The target is a DUF1801 domain-containing protein from an Actinomycetes bacterium.

Target sequence: MTKAEVTAHLKKFDQPQRAALEEVRKTISAALPGCKEVIKYGIPTFMLNGEAVIGLDGFSKHNSVFPYSGSFNSRMKDELATYAKTKGSIHFDRDKPMPKGLLRKIVKERLRQMQEV

Starting binder sequence: DRRRREAERELERLLADAGLSDDPRARSAGKDLVDDIADGSADDEDLEDALEAFLEIARDSDKPPSTNARRFKEFMRDIYRVFRR

Backbone model:
């Protein structure tokens, strides 16, 4: 599984959704040096040290970031207050990326969570 | 491997019941989960994470129904128990 497969997966989306997803992908990748991008559980996933850190995908009415944790969203309750969420996902507008600052905080907090083992 | 074949057959039945047999994201998600459970790499959190991905895929498909979310969860737990007990 490679970056090429994630790129091919994202090419299935029309603009401007594809650009929004690619911008989020770029921001997450930059925040996770050394990560590998794969398709896992049917979605683009950033792997680090053999573990799933963050997933990202597009849908017909929204996009989603997947923290791969049912308890992650409560760790950032204030920062995510305006975003629709499920237990395991954070939804954002299909046509524009999440802010880069928020994405960096999400990645940092996810890494912190993973270190708490 | 008899347990893997059983798990794969149960996955096909569940996908057919949910109207997702032709959904490549749902099929990929299910196959990855069966593989992870069969090789011992999935735990309860991995199962819940895979289920959350399944639920988002299912809601997006315009296929009914949300009731299949419970069936997916029960199926995932049953397969997990088969390989972990």
């Amino acid at each position: 599984m490679t970056k090429a497969e994630v790129t091919a997966h994202l090419k299935k989306f029309d603009q401007p959704q594809r650009a929004a997803l690619e911008e989020v992908r770029k921001t997450i990748s930059a925040a996770l040096p050394g990560c590998k991008e794969v398709i896992k559980y049917g979605i683009p996933t950033f792997m680090l040290n053999g573990e799933a850190v963050i997933g990202l995908d597009g849908f017909s009415k929204h996009n989603s970031v997947f923290p791969y944790s049912g308890s992650f969203n409560s760790r950032m309750k204030d920062e995510l207050a305006t975003y629709a969420k499920t237990k395991g996902s954070i939804h954002f507008d299909r046509d524009k990326p999440m802010p880069k600052g928020l994405l960096r905080k999400i990645v940092k907090e996810r890494l912190r969570q993973m270190q708490e083992v | 491997d008899r347990r893997r074949r059983e798990a794969e057959r149960e996955l096909e039945r569940l996908l057919a019941d949910a109207g997702l047999s032709d959904d490549p994201r749902a099929r990929s998600a299910g196959k990855d989960l069966v593989d992870d459970i069969a090789d011992g790499s999935a735990d309860d959190e991995d199962l819940e994470d895979a289920l959350e991905a399944f639920l988002e895929i299912a809601r997006d498909s315009d296929k009914p129904p949300s009731t299949n979310a419970r069936r997916f969860k029960e199926f995932m737990r049953d397969i997990y128990r088969v390989f972990r007990r």

All structures and binding changes here are computed predictions, not experimental observations.

## Trial 1

Do R25F, L33Y and D36T make this binder stickier to the target? No, it is predicted to be less sticky than the starting design, which remains the baseline.

The binder's second helix normally uses R25 and D36 to form salt bridges with the target's D57 and K40, while L33 rests on target Y41. The variant cannot be placed reliably. Losing both charge pairs is a plausible cause, though the mutations are not tested separately.

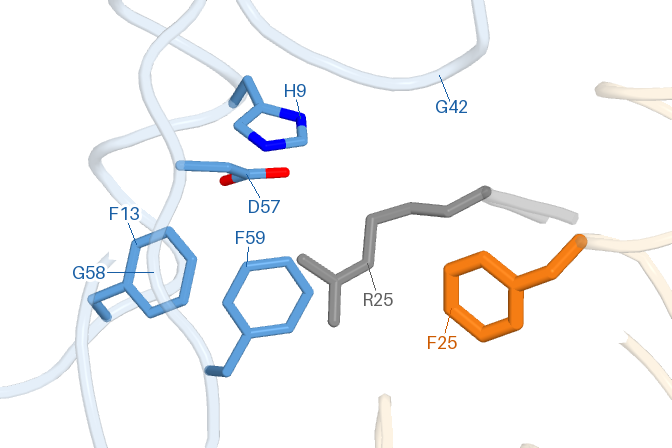
R25F laid onto the earlier pose near target H9, D57, G58 and F59, with the old side chain gray, the new one orange and target residues blue. Throughout, dashed lines are the polar contacts of just the one model drawn; only those that persist from model to model count as bonds in the text.

## Trial 2

In which direction does D60W push binding? Downward, by prediction, so the baseline stands.

D60, on the binder's third helix, lies against target F59 and hydrogen-bonds to the side chain and backbone of target S60. Tryptophan is much larger and lacks aspartate's accepting oxygens, which may explain the loss, but its position is uncertain.

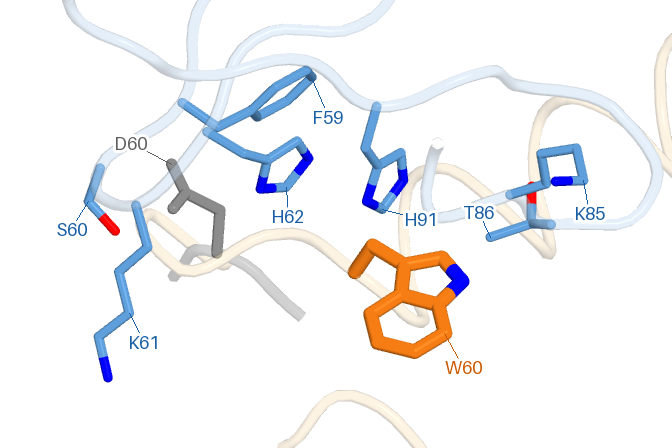
D60W laid onto the earlier pose near target F59, S60 and H62.

## Trial 3

Should the E52N, L55E variant be considered a downgrade from the baseline? Yes, a predicted downgrade.

On the third helix, E52 rests against target G88, while L55 makes no lasting contact. The pair moves a negative charge away from the interface, but without a trustworthy pose neither mutation can be blamed.

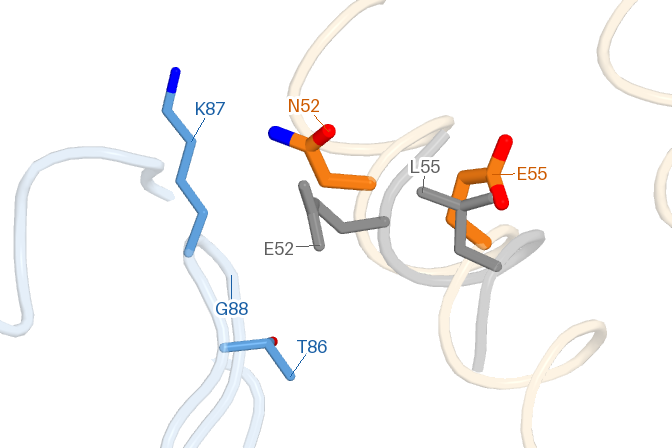
E52N and L55E with target T86, K87 and G88.

## Trial 4

Is the binder stickier with D32N, D36Y and E56S? No, it is expected to be less sticky.

Binder D32 and D36 hydrogen-bond to target Y41, and D36 also pairs with K40. Binder E56 hydrogen-bonds to target H62, S64, S89 and H91. No dependable pose emerges, but serine is probably too short to span that polar cluster, and tyrosine cannot form a salt bridge.

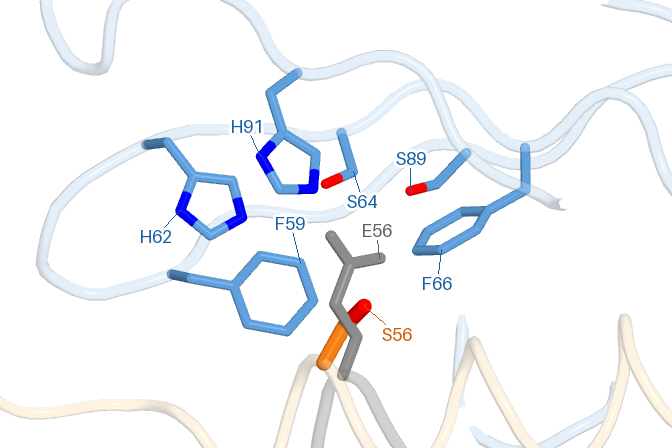
E56S among target H62, S64, S89 and H91.

## Trial 5

Which way do D49R and E56L move binding? Downward, in the prediction.

Binder D49 lies on target Y68 and hydrogen-bonds to the backbone of S69. Arginine reverses its charge, while leucine at 56 offers the target's histidines and serines no polar partner. Either could hurt, and the variant's placement is unresolved.

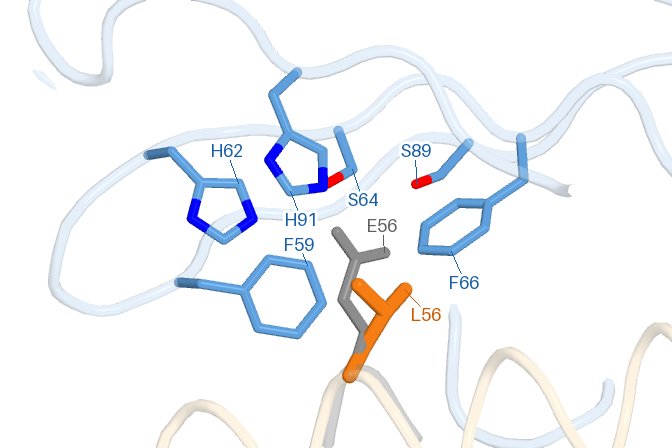
E56L laid onto the earlier pose near target H62, S64, S89 and H91.

## Trial 6

Is R59K a step down from the baseline? Yes, it is computed to be one.

R59, on the binder's third helix, only grazes target T86, and lysine keeps its charge. The variant has no reliable pose, and so faint a contact does not explain the decline.

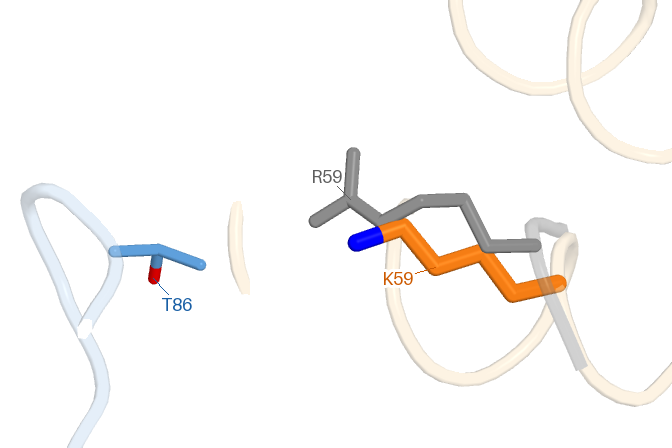
R59K beside target T86.

## Trial 7

Does I57W make the binder stickier? No, less sticky, as modelled.

Binder I57 brushes target Y41 and F59. A larger hydrophobic group might seem a natural partner for these rings, but the variant cannot be positioned with confidence. Tryptophan may be too bulky here.

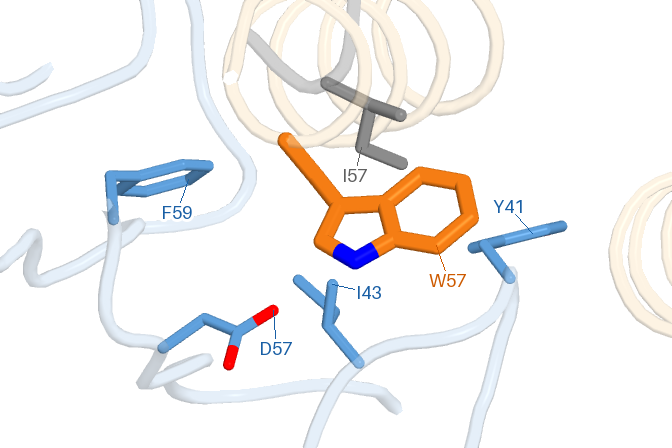
I57W near target Y41, I43 and F59.

## Trial 8

In which direction do A29V, L33E and D60E push binding? Downward, by prediction.

Binder A29 and L33 both lie against target Y41. Valine adds bulk there and glutamate puts charge into a hydrophobic contact, while D60E lengthens the acid serving target S60. With the pose uncertain, their effects cannot be separated.

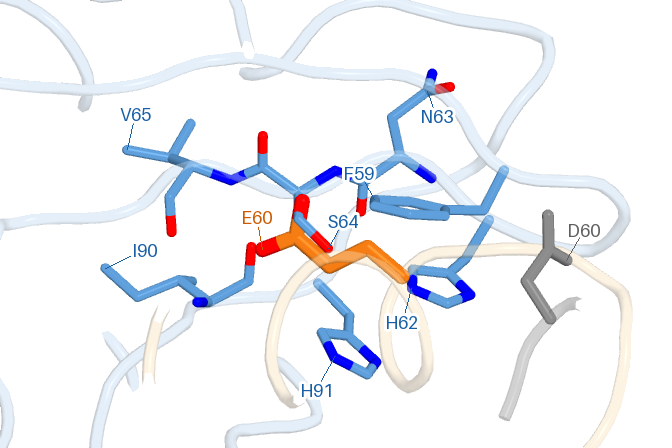
D60E laid onto the earlier pose near target F59, H62 and H91.

## Trial 9

Should D46Q count as a downgrade? Yes, a predicted downgrade, leaving the starting design as the baseline.

D46, early in the binder's third helix, just reaches target Y41. Acids often stabilize the start of a helix, so the cost could lie within the binder. No firm pose is available to settle it.

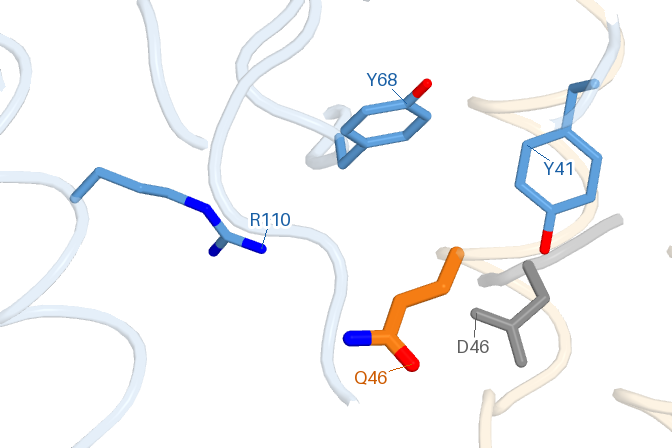
D46Q with target Y41, Y68 and R110.

## Trial 10

Does A53I make this binder stickier to the target? Yes, it is predicted to be far stickier, and becomes the baseline.

Alanine on the third helix scarcely reaches target Y41 and F66. Isoleucine nestles against both, and against I43 and Y68 too. Its branched, nonpolar side chain appears to fill a hydrophobic hollow that alanine leaves open. Binder R25 also trades contact with target H9 for G42.

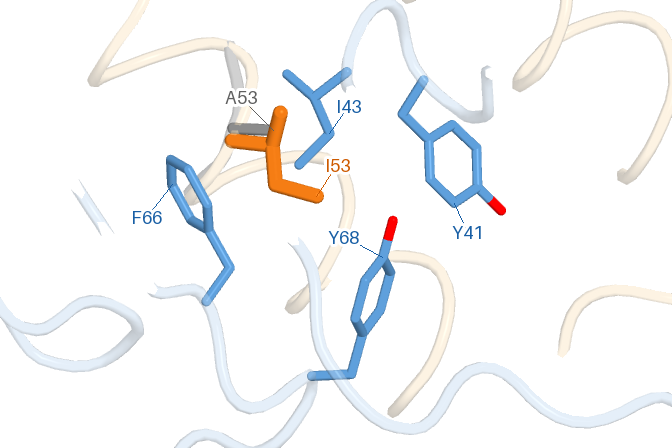
A53I among target Y41, I43, F66 and Y68.

## Trial 11

Which way does D32A move binding? Sharply downward, in the prediction, so the baseline holds.

Alanine on the binder's second helix still touches target Y41, but loses aspartate's hydrogen bond to that residue's backbone. Binder D36 gains packing on Y41, and R25 leaves target G42. The lone mutation suggests that this hydrogen bond is an important anchor, which packing does not replace.

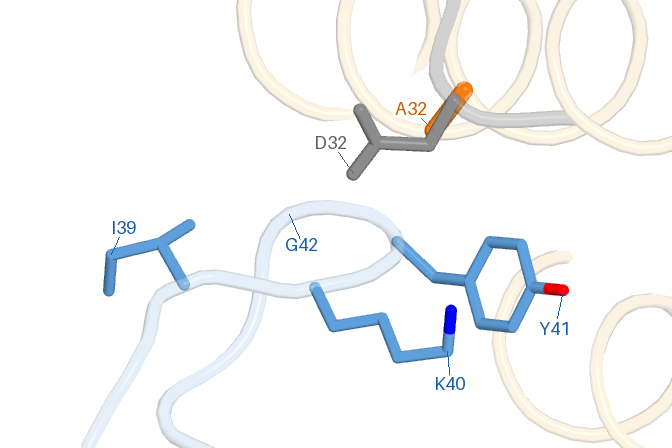
D32A beside target K40, Y41 and G42.

## Trial 12

Is E56W a downgrade from the baseline? Yes, a large predicted downgrade.

Tryptophan lies against target F59, H62, F66, T86 and H91, but forfeits glutamate's hydrogen bonds to H62, S64, S89 and H91. Binder E52 gains a hydrogen bond to target T86, while D60 loses packing on S60. Despite the surrounding rings, this site seems to need hydrogen-bond acceptors more than bulk.

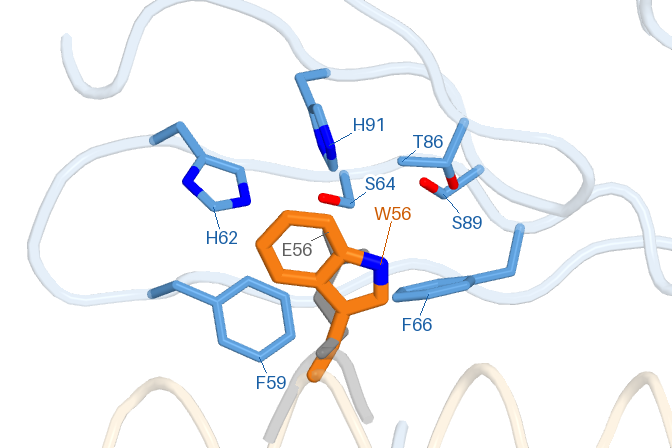
E56W among target F59, H62, S64, F66, S89 and H91.

## Trial 13

Do D35A, A42I and E52D make the binder stickier? Yes, stickier by prediction, and all three enter the baseline.

Binder position 35 stays out of contact, while loop residue I42 now skims target Y41. The shorter D52 eases away from target K87 and G88. Binder D49 settles against target S69 and shifts its backbone hydrogen bond from S69 to G70, and D36 gains packing on Y41. The binder may be better seated, but no single mutation can take the credit.

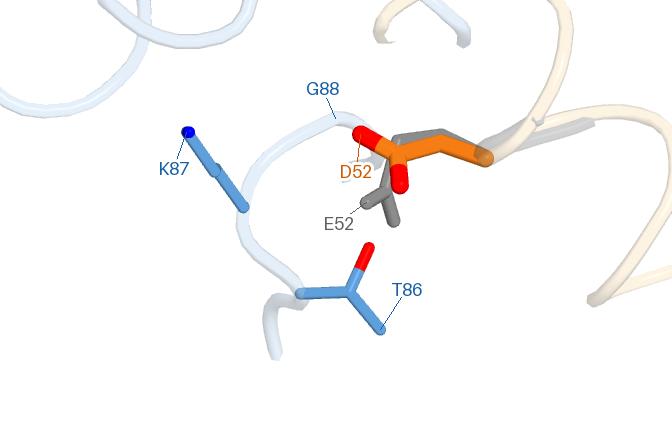
E52D beside target T86, K87 and G88.

## Trial 14

In which direction does L55E push binding? Nowhere; predicted binding stays about level, and the baseline keeps L55.

Neither side chain makes steady contact with the target from this third-helix position. That hints that E52N was the costlier mutation in trial 3, although the baseline has since changed.

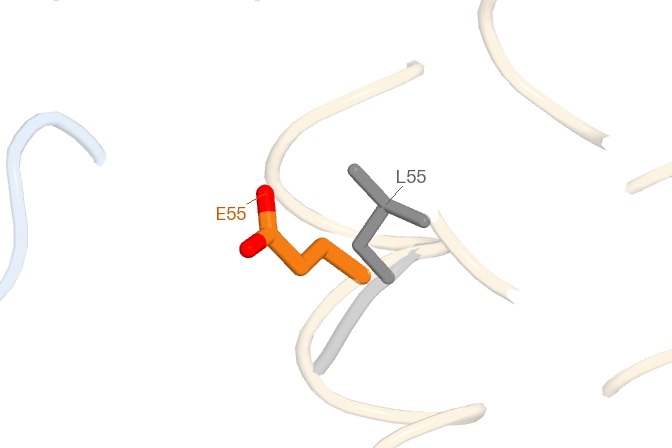
L55E, with no target residue close enough to be drawn.

## Trial 15

Should the A29Y, D36N, A50L variant be considered a downgrade? Yes, a steep one, as computed.

The binder's A29 and A50 meet target Y41 from different helices, so enlarging them may crowd its ring. D36N also removes the charge that pairs with target K40. Both explanations are tentative, since the variant lacks a credible pose.

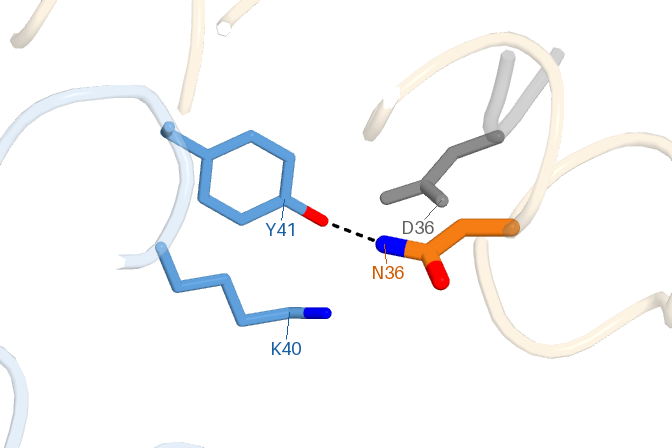
D36N beside target K40 and Y41.

## Trial 16

Is the binder stickier with L33Q, A50G and D60E? No, it is predicted to be less sticky, and the baseline stays.

Binder Q33 and G50 keep only a light touch on target Y41. E60 preserves aspartate's contacts with target F59 and S60, hydrogen bonds included, and binder R25 gains packing on target D57. Thinner nonpolar cover around Y41 is the likelier cause, and glycine may also loosen the helix.

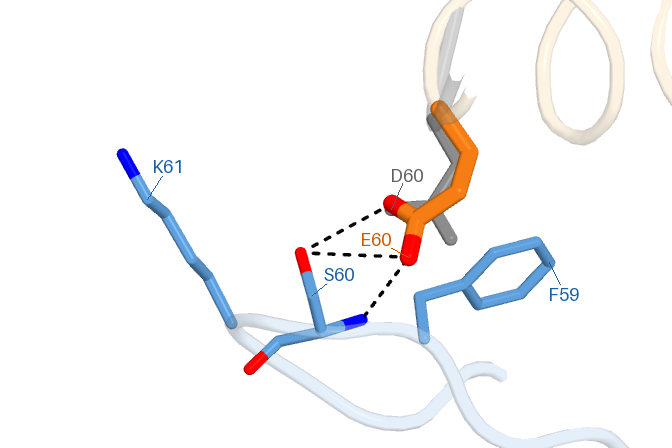
D60E beside target F59, S60 and K61.

## Trial 17

Which way do D32W, D49T and D60M move binding? Far downward, by prediction.

Binder W32 touches target Y41 without the backbone hydrogen bond, and M60 loses its hold on target F59 and S60. Binder R25 and A29 also shed packing. New hydrogen bonds to the target backbone, from T49 to Y68 and S69 and from D52 to G88, do not compensate. The result fits the earlier costs of replacing D32 or D60 alone.

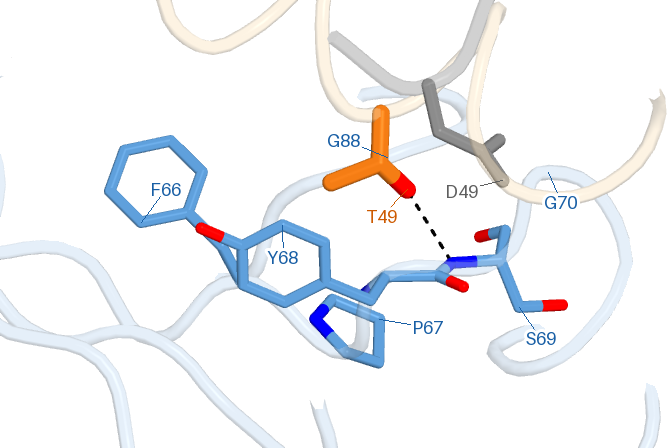
D49T near target Y68, S69 and G70.

## Trial 18

Are D49P and E56R a step down from the baseline? Yes, they are expected to be.

Binder P49 still rests on target Y68 and S69 but gives up the hydrogen bond to G70. R56 lies against target F59, H62 and F66 with none of glutamate's hydrogen bonds. Again, keeping contact while losing polar partners seems insufficient.

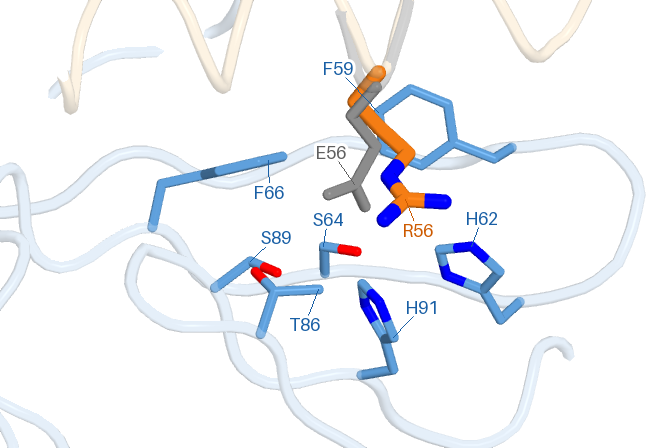
E56R among target F59, H62, S64, F66, S89 and H91.

## Trial 19

Do L33I and M76F make this binder stickier to the target? Yes, it is predicted to be stickier, and both are kept.

Binder I33 maintains nonpolar contact with target Y41, and D52 gains a salt bridge to target K87. Position 76, on the fourth helix, makes no steady target contact before or after, so any effect there is probably indirect. The contacts do not reveal which mutation helps.

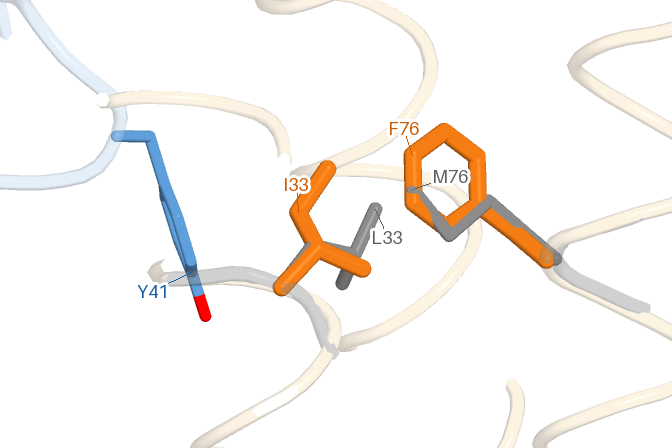
L33I and M76F, shown with target Y41.

## What the target wants

The best design overall is that of trial 19, carrying L33I, D35A, A42I, E52D, A53I and M76F. Its interface is confidently modelled, and it is predicted to bind far better than the starting design.

Final binder sequence: DRRRREAERELERLLADAGLSDDPRARSAGKDIVADIADGSIDDEDLEDALDIFLEIARDSDKPPSTNARRFKEFFRDIYRVFRR

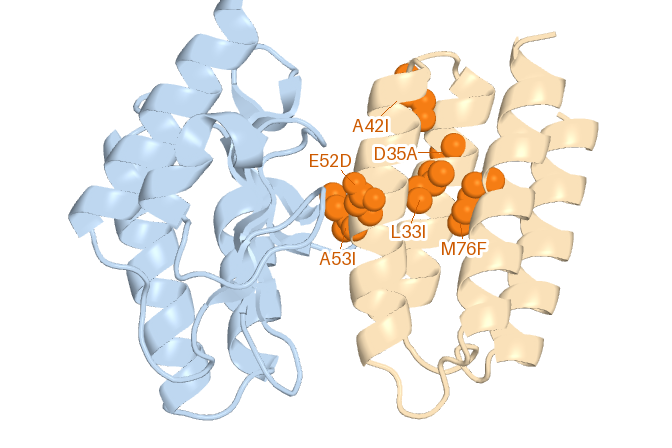
The final complex, with the target pale blue, the binder pale orange and side chains that differ from the start as orange spheres.

The predictions favor a snug hydrophobic center. Isoleucine at binder position 53, against target Y41, I43, F66 and Y68, gives the clearest gain. Around Y41, they favor leucine or isoleucine at 33 and alanine at 29 and 50, though that evidence comes from combined mutations. Binder I57 adds packing on target F59.

Around this center, the predictions favor acids with specific partners: binder D32 for the backbone of target Y41, E56 for target H62, S64, S89 and H91, and an acid at 60 for target S60. The best design also has D49 bonded to the backbone of target G70, and salt bridges from binder R25, D36 and D52 to target D57, K40 and K87, respectively, although their individual worth is untested.

The predictions disfavor trading these polar anchors for nonpolar groups, adding tryptophan at 32, 56, 57 or 60, and crowding or thinning the packing around target Y41. Even binder D46 and R59, at the fringe, appear best left alone.